Q: What surface does this 87-residue minibinder cover on its target, a phage tail assembly chaperone?

Target: MAKFKLIQKPTFKAPVMIGRAGYDAEKVVFEFKYLDRTALADLYTNWNERHEDLSKQIGEMDLKAFTAAQIDLQADQLLAVVVGWDIEEKFTPENVRILVNSISSAPKAVLDAYAEAFNEARQGNS

Starting binder: DDDVIDELQKIFQEILERVFEKIKEVLEDGDDEEAIAKLLSLIQSLMSNFRAVLKAAEDGDEDDAIEAFEENFGIDEVEDILDEYDD

In silico complex, binder last:
Amino acid sequence: MAKFKLIQKPTFKAPVMIGRAGYDAEKVVFEFKYLDRTALADLYTNWNERHEDLSKQIGEMDLKAFTAAQIDLQADQLLAVVVGWDIEEKFTPENVRILVNSISSAPKAVLDAYAEAFNEARQGNS
Amino acid sequence: DDDVIDELQKIFQEILERVFEKIKEVLEDGDDEEAIAKLLSLIQSLMSNFRAVLKAAEDGDEDDAIEAFEENFGIDEVEDILDEYDD
Repeated sequence: MAKFKLIQKPTFKAPVMIGRAGYDAEKVVFEFKYLDRTALADLYTNWNERHEDLSKQIGEMDLKAFTAAQIDLQADQLLAVVVGWDIEEKFTPENVRILVNSISSAPKAVLDAYAEAFNEARQGNS
Repeated sequence: DDDVIDELQKIFQEILERVFEKIKEVLEDGDDEEAIAKLLSLIQSLMSNFRAVLKAAEDGDEDDAIEAFEENFGIDEVEDILDEYDD
């Protein structure tokens, strides 16, 4: 049994259900950064600002431009909180972008699993 | 017609602005991380729903764009969520 540690960059793993066309949804284990409260608040502030900036530009975007901007933002969000995955391809920025572009439901599924697992890991603390 | 799509876009932006402002308020008031995560997840859904509207509009079918907006936008859910975190 490992003792409780205060380590510099703790991580945790959580399953994410990812669906693909023509296949049943599969459980894929992702490894996430543990962010303390200050770091998480900074991250959420940044994400809110990024979405606000995108919203201001949608009047000048066609479908292709909007889709590209959404993919860019979603890939950045995943790279901010994910440090690894149990997928055959290496965890790289390029492969994260391929995931986001190829499986449109994956970004939300990963980010929702992060929020749920992170909150569960903090359960029992006041 | 372009006027319909412009109006849907305006409504979408107004809804988003309210969500962005609520996130800012929650961040300032006590960092309810679960609430912020739910609001950010709502933005993801709203962005995806608007992409569906743009797709219908690109195909040249205004009736389909309106239908996509009405069916996929979850306006009642947005109002419920915003009301829950009001304060």

A: Two binder helices lie across a mostly helical surface, where the target's hydrophobic Tyr44, Trp47, Ile58, Leu63 and Phe66 mix with its polar Asn48, His51, Glu52 and Gln70. All structures here are computed, so every effect on binding is a prediction rather than a measurement.

Q: The first step is Ile43Ser, in the binder's second helix, where isoleucine rests against target His51. What happens?

A: Predicted affinity decreases. Serine hydrogen-bonds to His51, but that probably does not repay the loss of a larger nonpolar surface against the ring.

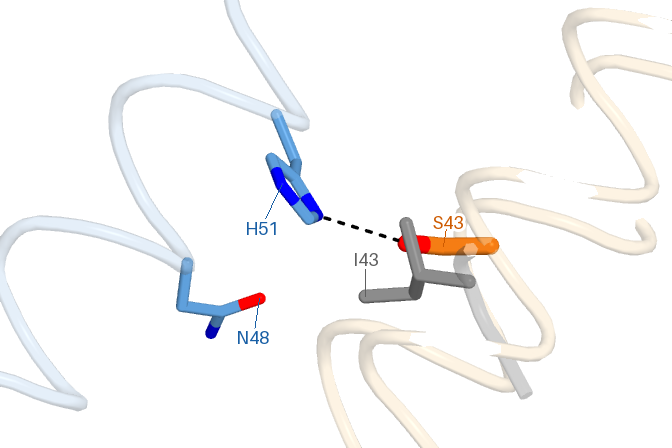
Ile43Ser beside target Asn48 and His51, with the old side chain gray, the new one orange and target residues blue. Only one of the repeated predictions is pictured each time, with dashes for its possible hydrogen bonds; some don't hold up in repeat predictions, and the text doesn't count them.

Q: What about Ile23His/Glu33Val/Arg51Ile? On the target, Ile23 meets Asn48, Glu33 touches Leu40 and pairs with Arg122, and Arg51 lies across Leu63, Phe66 and Thr67, hydrogen-bonding to the threonine.

A: This variant is predicted to bind much worse. His23 hydrogen-bonds to target Asn48, but Val33 only grazes the target, and Ile51 touches its Phe66 and Gln70. Losing the salt bridge and arginine's reach may both matter, though the replacements cannot be judged separately.

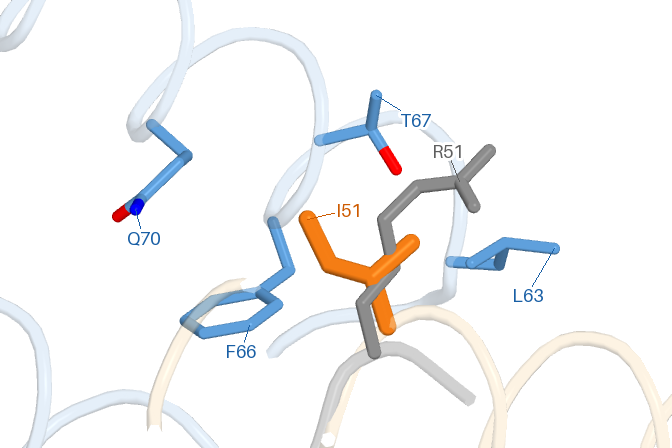
Arg51Ile with target Leu63, Phe66, Thr67 and Gln70.

Q: Next is Phe20His/Ser41Asn/Phe50Met. Phe20 sits among target Asn48, His51, Glu52 and Ser55, Ser41 hydrogen-bonds to target Lys108 and Asp112, and Phe50 touches target Ile58 and Phe66.

A: Together they are predicted to weaken binding greatly. Yet the partners remain: His20 adds side-chain hydrogen bonds to Asn48 and Ser55, Asn41 keeps the bond to Asp112, and Met50 reaches both hydrophobic neighbors. The contacts explain little, though the phenyl rings may fill their sites better.

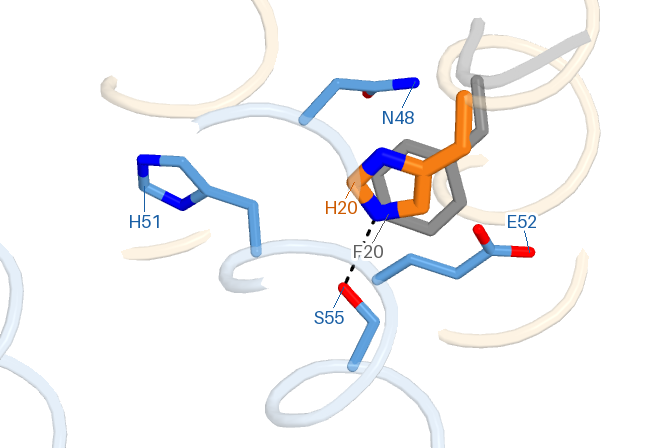
Phe20His among target Asn48, His51, Glu52 and Ser55.

Q: Lys24, in the binder's first helix, forms a salt bridge with target Glu52. What does Lys24Val do?

A: Predicted affinity decreases sharply. Valine merely brushes target Asn48, and the salt bridge is gone. Losing that charge pair is a likely cause, and valine's branched side chain also suits helices poorly.

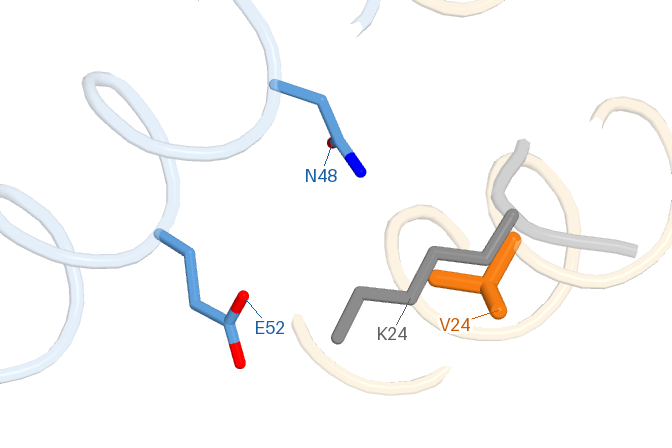
Lys24Val near target Asn48 and Glu52.

Q: And Arg51Met alone, where arginine spans target Leu63, Phe66 and Thr67?

A: It is predicted to destabilize the complex. Methionine covers the same residues but loses the hydrogen bond to Thr67, suggesting that arginine's polar tip contributes along with its nonpolar stem.

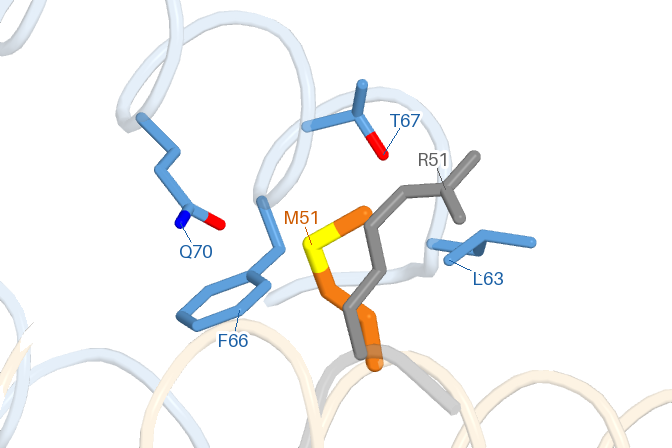
Arg51Met with target Leu63, Phe66, Thr67 and Gln70.

Q: One helical turn along, binder Leu54 nestles against target Leu63 and Phe66. How does Leu54Tyr fare?

A: It is predicted to impair binding. Tyrosine keeps those neighbors, reaches target Met61 and Asp62, and hydrogen-bonds to the backbone of Ile58. However, binder Phe50 loses its contacts with Ile58 and Phe66, so the larger side chain may crowd it out.

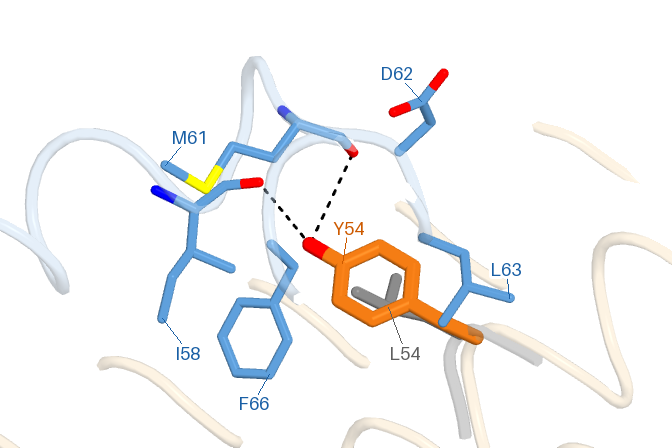
Leu54Tyr with target Ile58, Met61, Asp62, Leu63 and Phe66.

Q: Binder Gln44 hydrogen-bonds to target Gln74 and Gln77 and leans on Lys108. What comes of Gln44Arg?

A: Predicted affinity is about the same. Arginine instead touches target Leu111 and forms a salt bridge with Asp112, apparently an even trade. The starting sequence remains the working design.

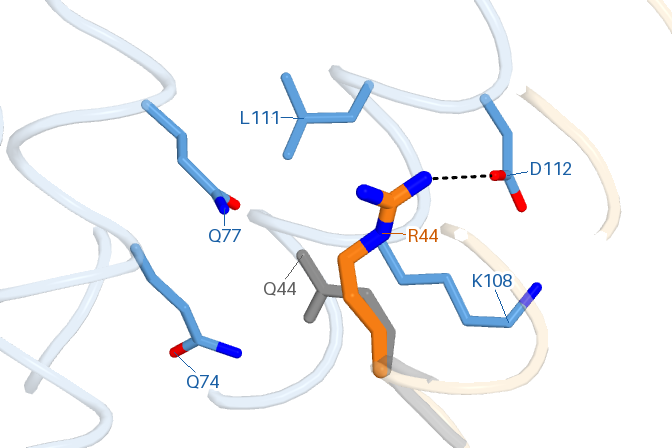
Gln44Arg with target Gln74, Gln77, Lys108, Leu111 and Asp112.

Q: Consider Gln9Tyr/Asp31Trp/Gln44Phe. Gln9 touches target Ile58, Asp31 in the binder's loop pairs with target Arg37, and Gln44 bonds to the target glutamines.

A: A large decrease in affinity is predicted. The binder cannot be placed reliably, so its new contacts are unknown. Bulky aromatics may fit these polar positions badly, but no single replacement can be blamed.

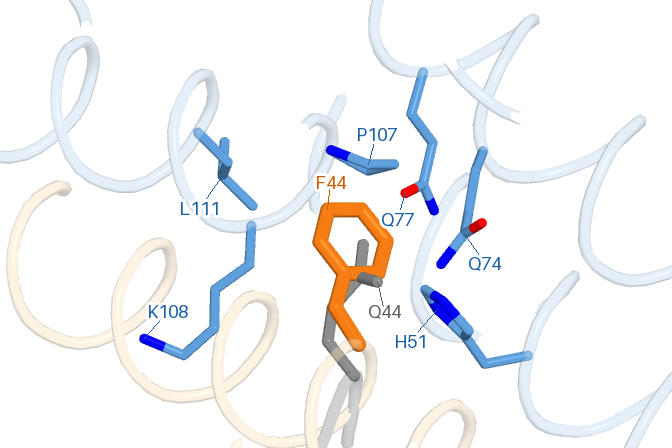
Gln44Phe with target His51, Gln74, Gln77, Pro107, Lys108 and Leu111.

Q: What about Phe50Leu, at the ring that meets target Ile58 and Phe66?

A: It is predicted to destabilize the complex severely. Leucine retains Ile58 but not Phe66, and binder Ser48 loses its hydrogen bond to target Gln70. The site seems to need phenylalanine's size or shape as well as its hydrophobicity.

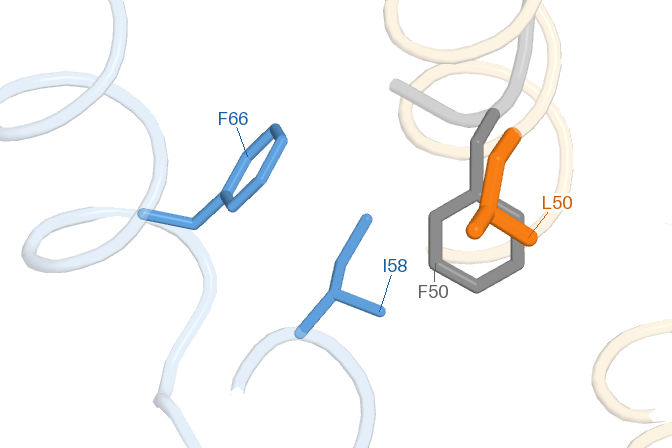
Phe50Leu beside target Ile58 and Phe66.

Q: The next step is Glu33Leu/Met47Glu/Ser48Asp, all in the second helix. Glu33 contacts target Leu40 and Arg122, Met47 lies against target His51, Leu54 and Phe66, and Ser48 hydrogen-bonds to target Gln70.

A: This combination is predicted to improve binding, and it becomes the working design. Leu33 gives up the salt bridge and settles among target Arg37, Leu40, Ala41 and Tyr44. Glu47 hydrogen-bonds to His51 while still touching Phe66, and Asp48 keeps the bond to Gln70. Better nonpolar burial and the new hydrogen bond are plausible reasons, but the credit belongs to the set.

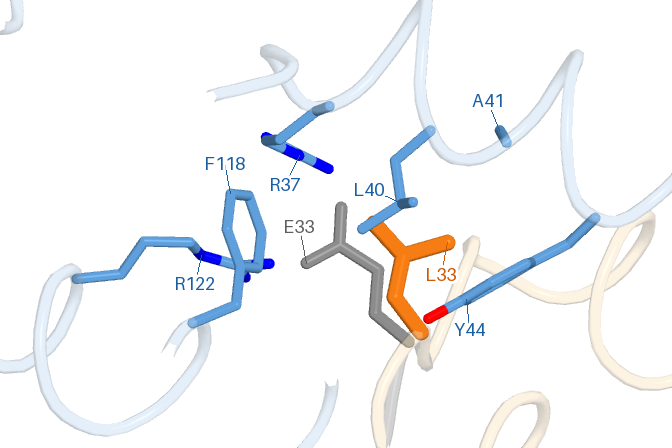
Glu33Leu with target Arg37, Leu40, Ala41, Tyr44, Phe118 and Arg122.

Q: From there, what does Asp48Ser/Arg51Leu/Lys55Tyr do? Asp48 and Arg51 now both hydrogen-bond to target Gln70, and Arg51 and Lys55 both touch target Leu63.

A: It is predicted to bind worse. Tyr55 keeps Leu63 and hydrogen-bonds to target Thr67, but Ser48 makes only glancing contact, and Leu51 retains just target Phe66 and Thr67. The lost bonds to Gln70 may outweigh what tyrosine adds.

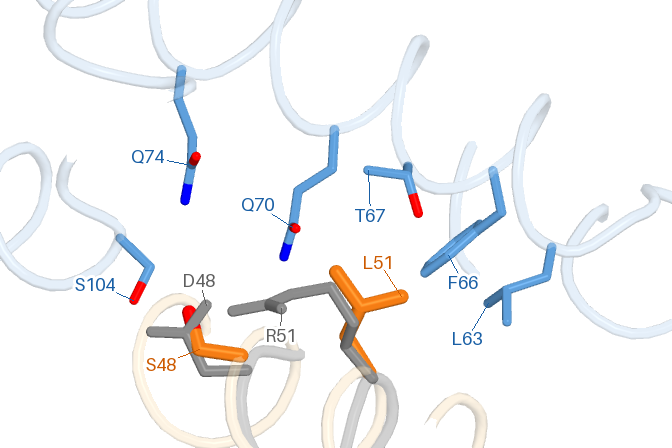
Arg51Leu and Asp48Ser with target Leu63, Phe66, Thr67, Gln70, Gln74 and Ser104.

Q: And Phe20Lys, where the ring covers target Asn48, His51, Glu52 and Ser55?

A: Predicted affinity decreases. Lysine stays against Asn48 and gains a salt bridge with Glu52, but no longer reaches His51 or Ser55. A charge pair is probably a poor substitute for the ring's broad coverage.

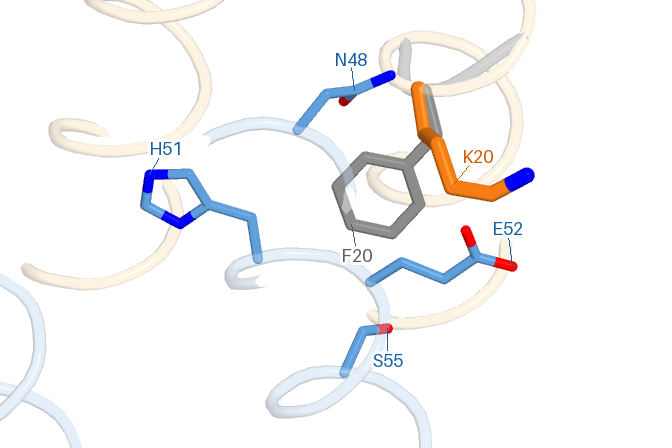
Phe20Lys among target Asn48, His51, Glu52 and Ser55.

Q: Binder Glu47 bonds to target His51 and touches Phe66. What happens with Glu47Ala?

A: The replacement is predicted to weaken binding. Alanine hardly reaches the target, and binder Asp48 and Arg51 both lose their bonds to target Gln70. Glutamate may therefore support its neighbors too, although this comparison does not show that it beats the original methionine.

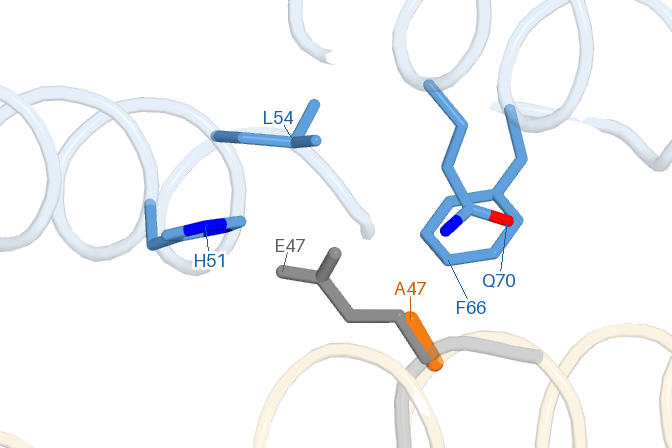
Glu47Ala with target His51, Leu54, Phe66 and Gln70.

Q: What about Gln9Lys, early in the first helix, where glutamine rests on target Ile58?

A: Predicted affinity increases, and Lys9 joins the working design. It lies against target Ile58 and Gly59 and hydrogen-bonds to the backbones of both and of Met61. A target helix ends here, and its exposed carbonyl oxygens probably suit lysine's positively charged tip.

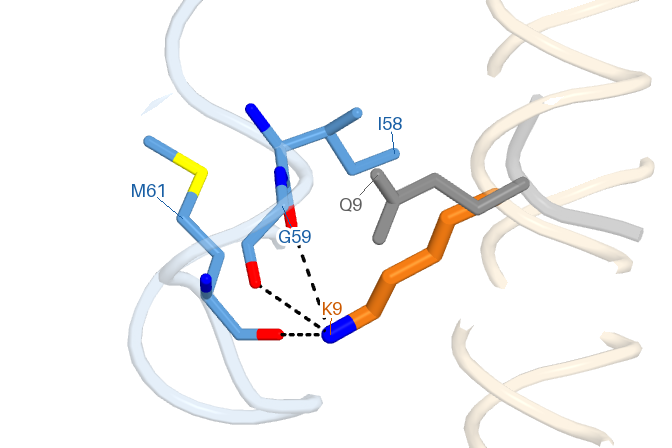
Gln9Lys beside target Ile58, Gly59 and Met61.

Q: How does Gln44Arg fare in this background, with glutamine still contacting target Gln74, Gln77 and Lys108?

A: Predicted binding is essentially unchanged, so Gln44 stays. Arginine keeps the bond to Gln77 and exchanges the other contacts for target Leu111, seemingly to no net benefit.

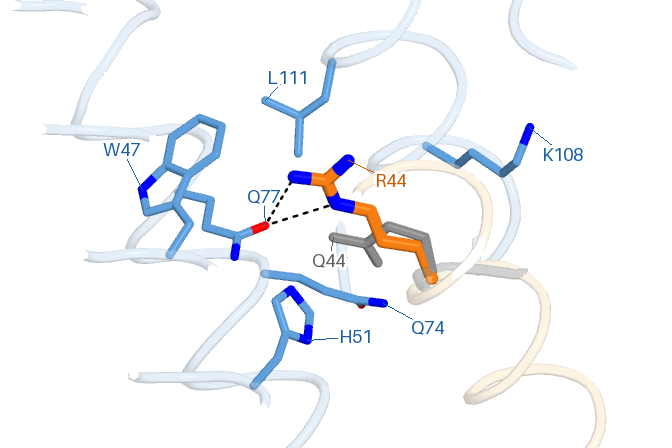
Gln44Arg with target Trp47, His51, Gln74, Gln77, Lys108 and Leu111.

Q: And Lys10Arg/Glu28Asp/Gln44Arg? Gln44 has those same partners, while Lys10 and Glu28 in the first helix make no lasting contact with the target.

A: Predicted affinity again holds about level, and the working design is unaltered. Arg44 bonds to target Gln77 and touches Leu111 as before. Arg10 and Asp28 preserve their charges and find no stable partner, which probably explains why they add little.

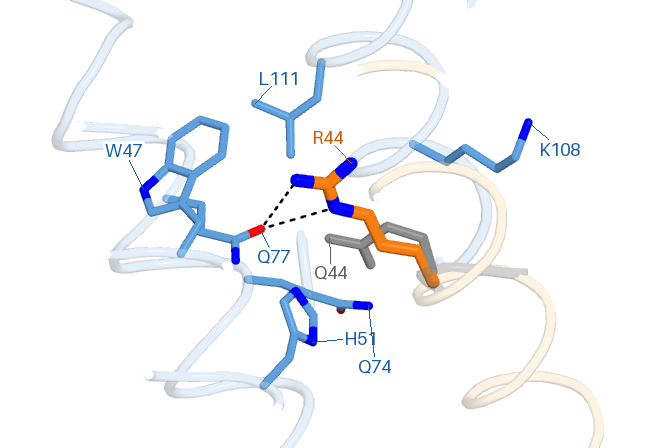
Gln44Arg near target Trp47, His51, Gln74, Gln77, Lys108 and Leu111.

Q: Which design comes out best overall?

A: The one carrying Gln9Lys/Glu33Leu/Met47Glu/Ser48Asp. It is predicted to bind better than the start, with a confidently modeled interface.

Final binder: DDDVIDELKKIFQEILERVFEKIKEVLEDGDDLEAIAKLLSLIQSLEDNFRAVLKAAEDGDEDDAIEAFEENFGIDEVEDILDEYDD

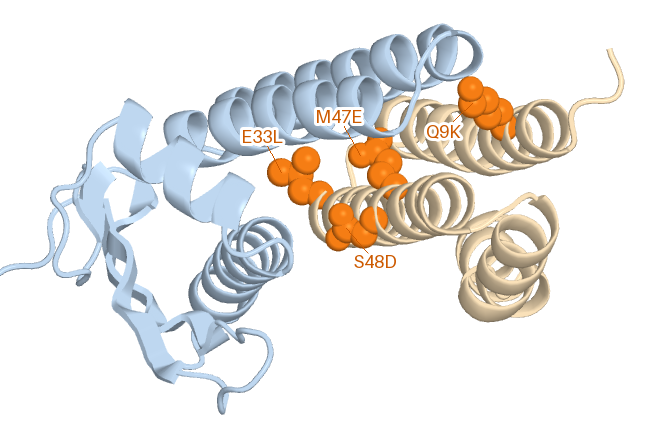
The final complex, with the target pale blue, the binder pale orange and side chains that differ from the start as orange spheres.

Q: What does this target want from a binder?

A: The predictions favor phenylalanine at binder position 20, spread over target Asn48, His51, Glu52 and Ser55, and at 50, against target Ile58, with a moderately sized leucine at 54. Around these they favor polar groups with definite partners: Lys9 at the end of a target helix, Lys24 opposite target Glu52, Glu47 at target His51, and Arg51 reaching across target Leu63 and Phe66 toward Thr67 or Gln70. Nonpolar Leu33 and acidic Asp48 are supported as part of a set with Glu47, while position 44 accepts glutamine or arginine.

They disfavor shrinking binder positions 43 or 47, replacing either phenylalanine, putting nonpolar side chains at 24 or 51, enlarging 54 to tyrosine, and adding aromatics at 9, 31 and 44 together. A new hydrogen bond or salt bridge often fails to raise predicted affinity when it costs a close nonpolar fit.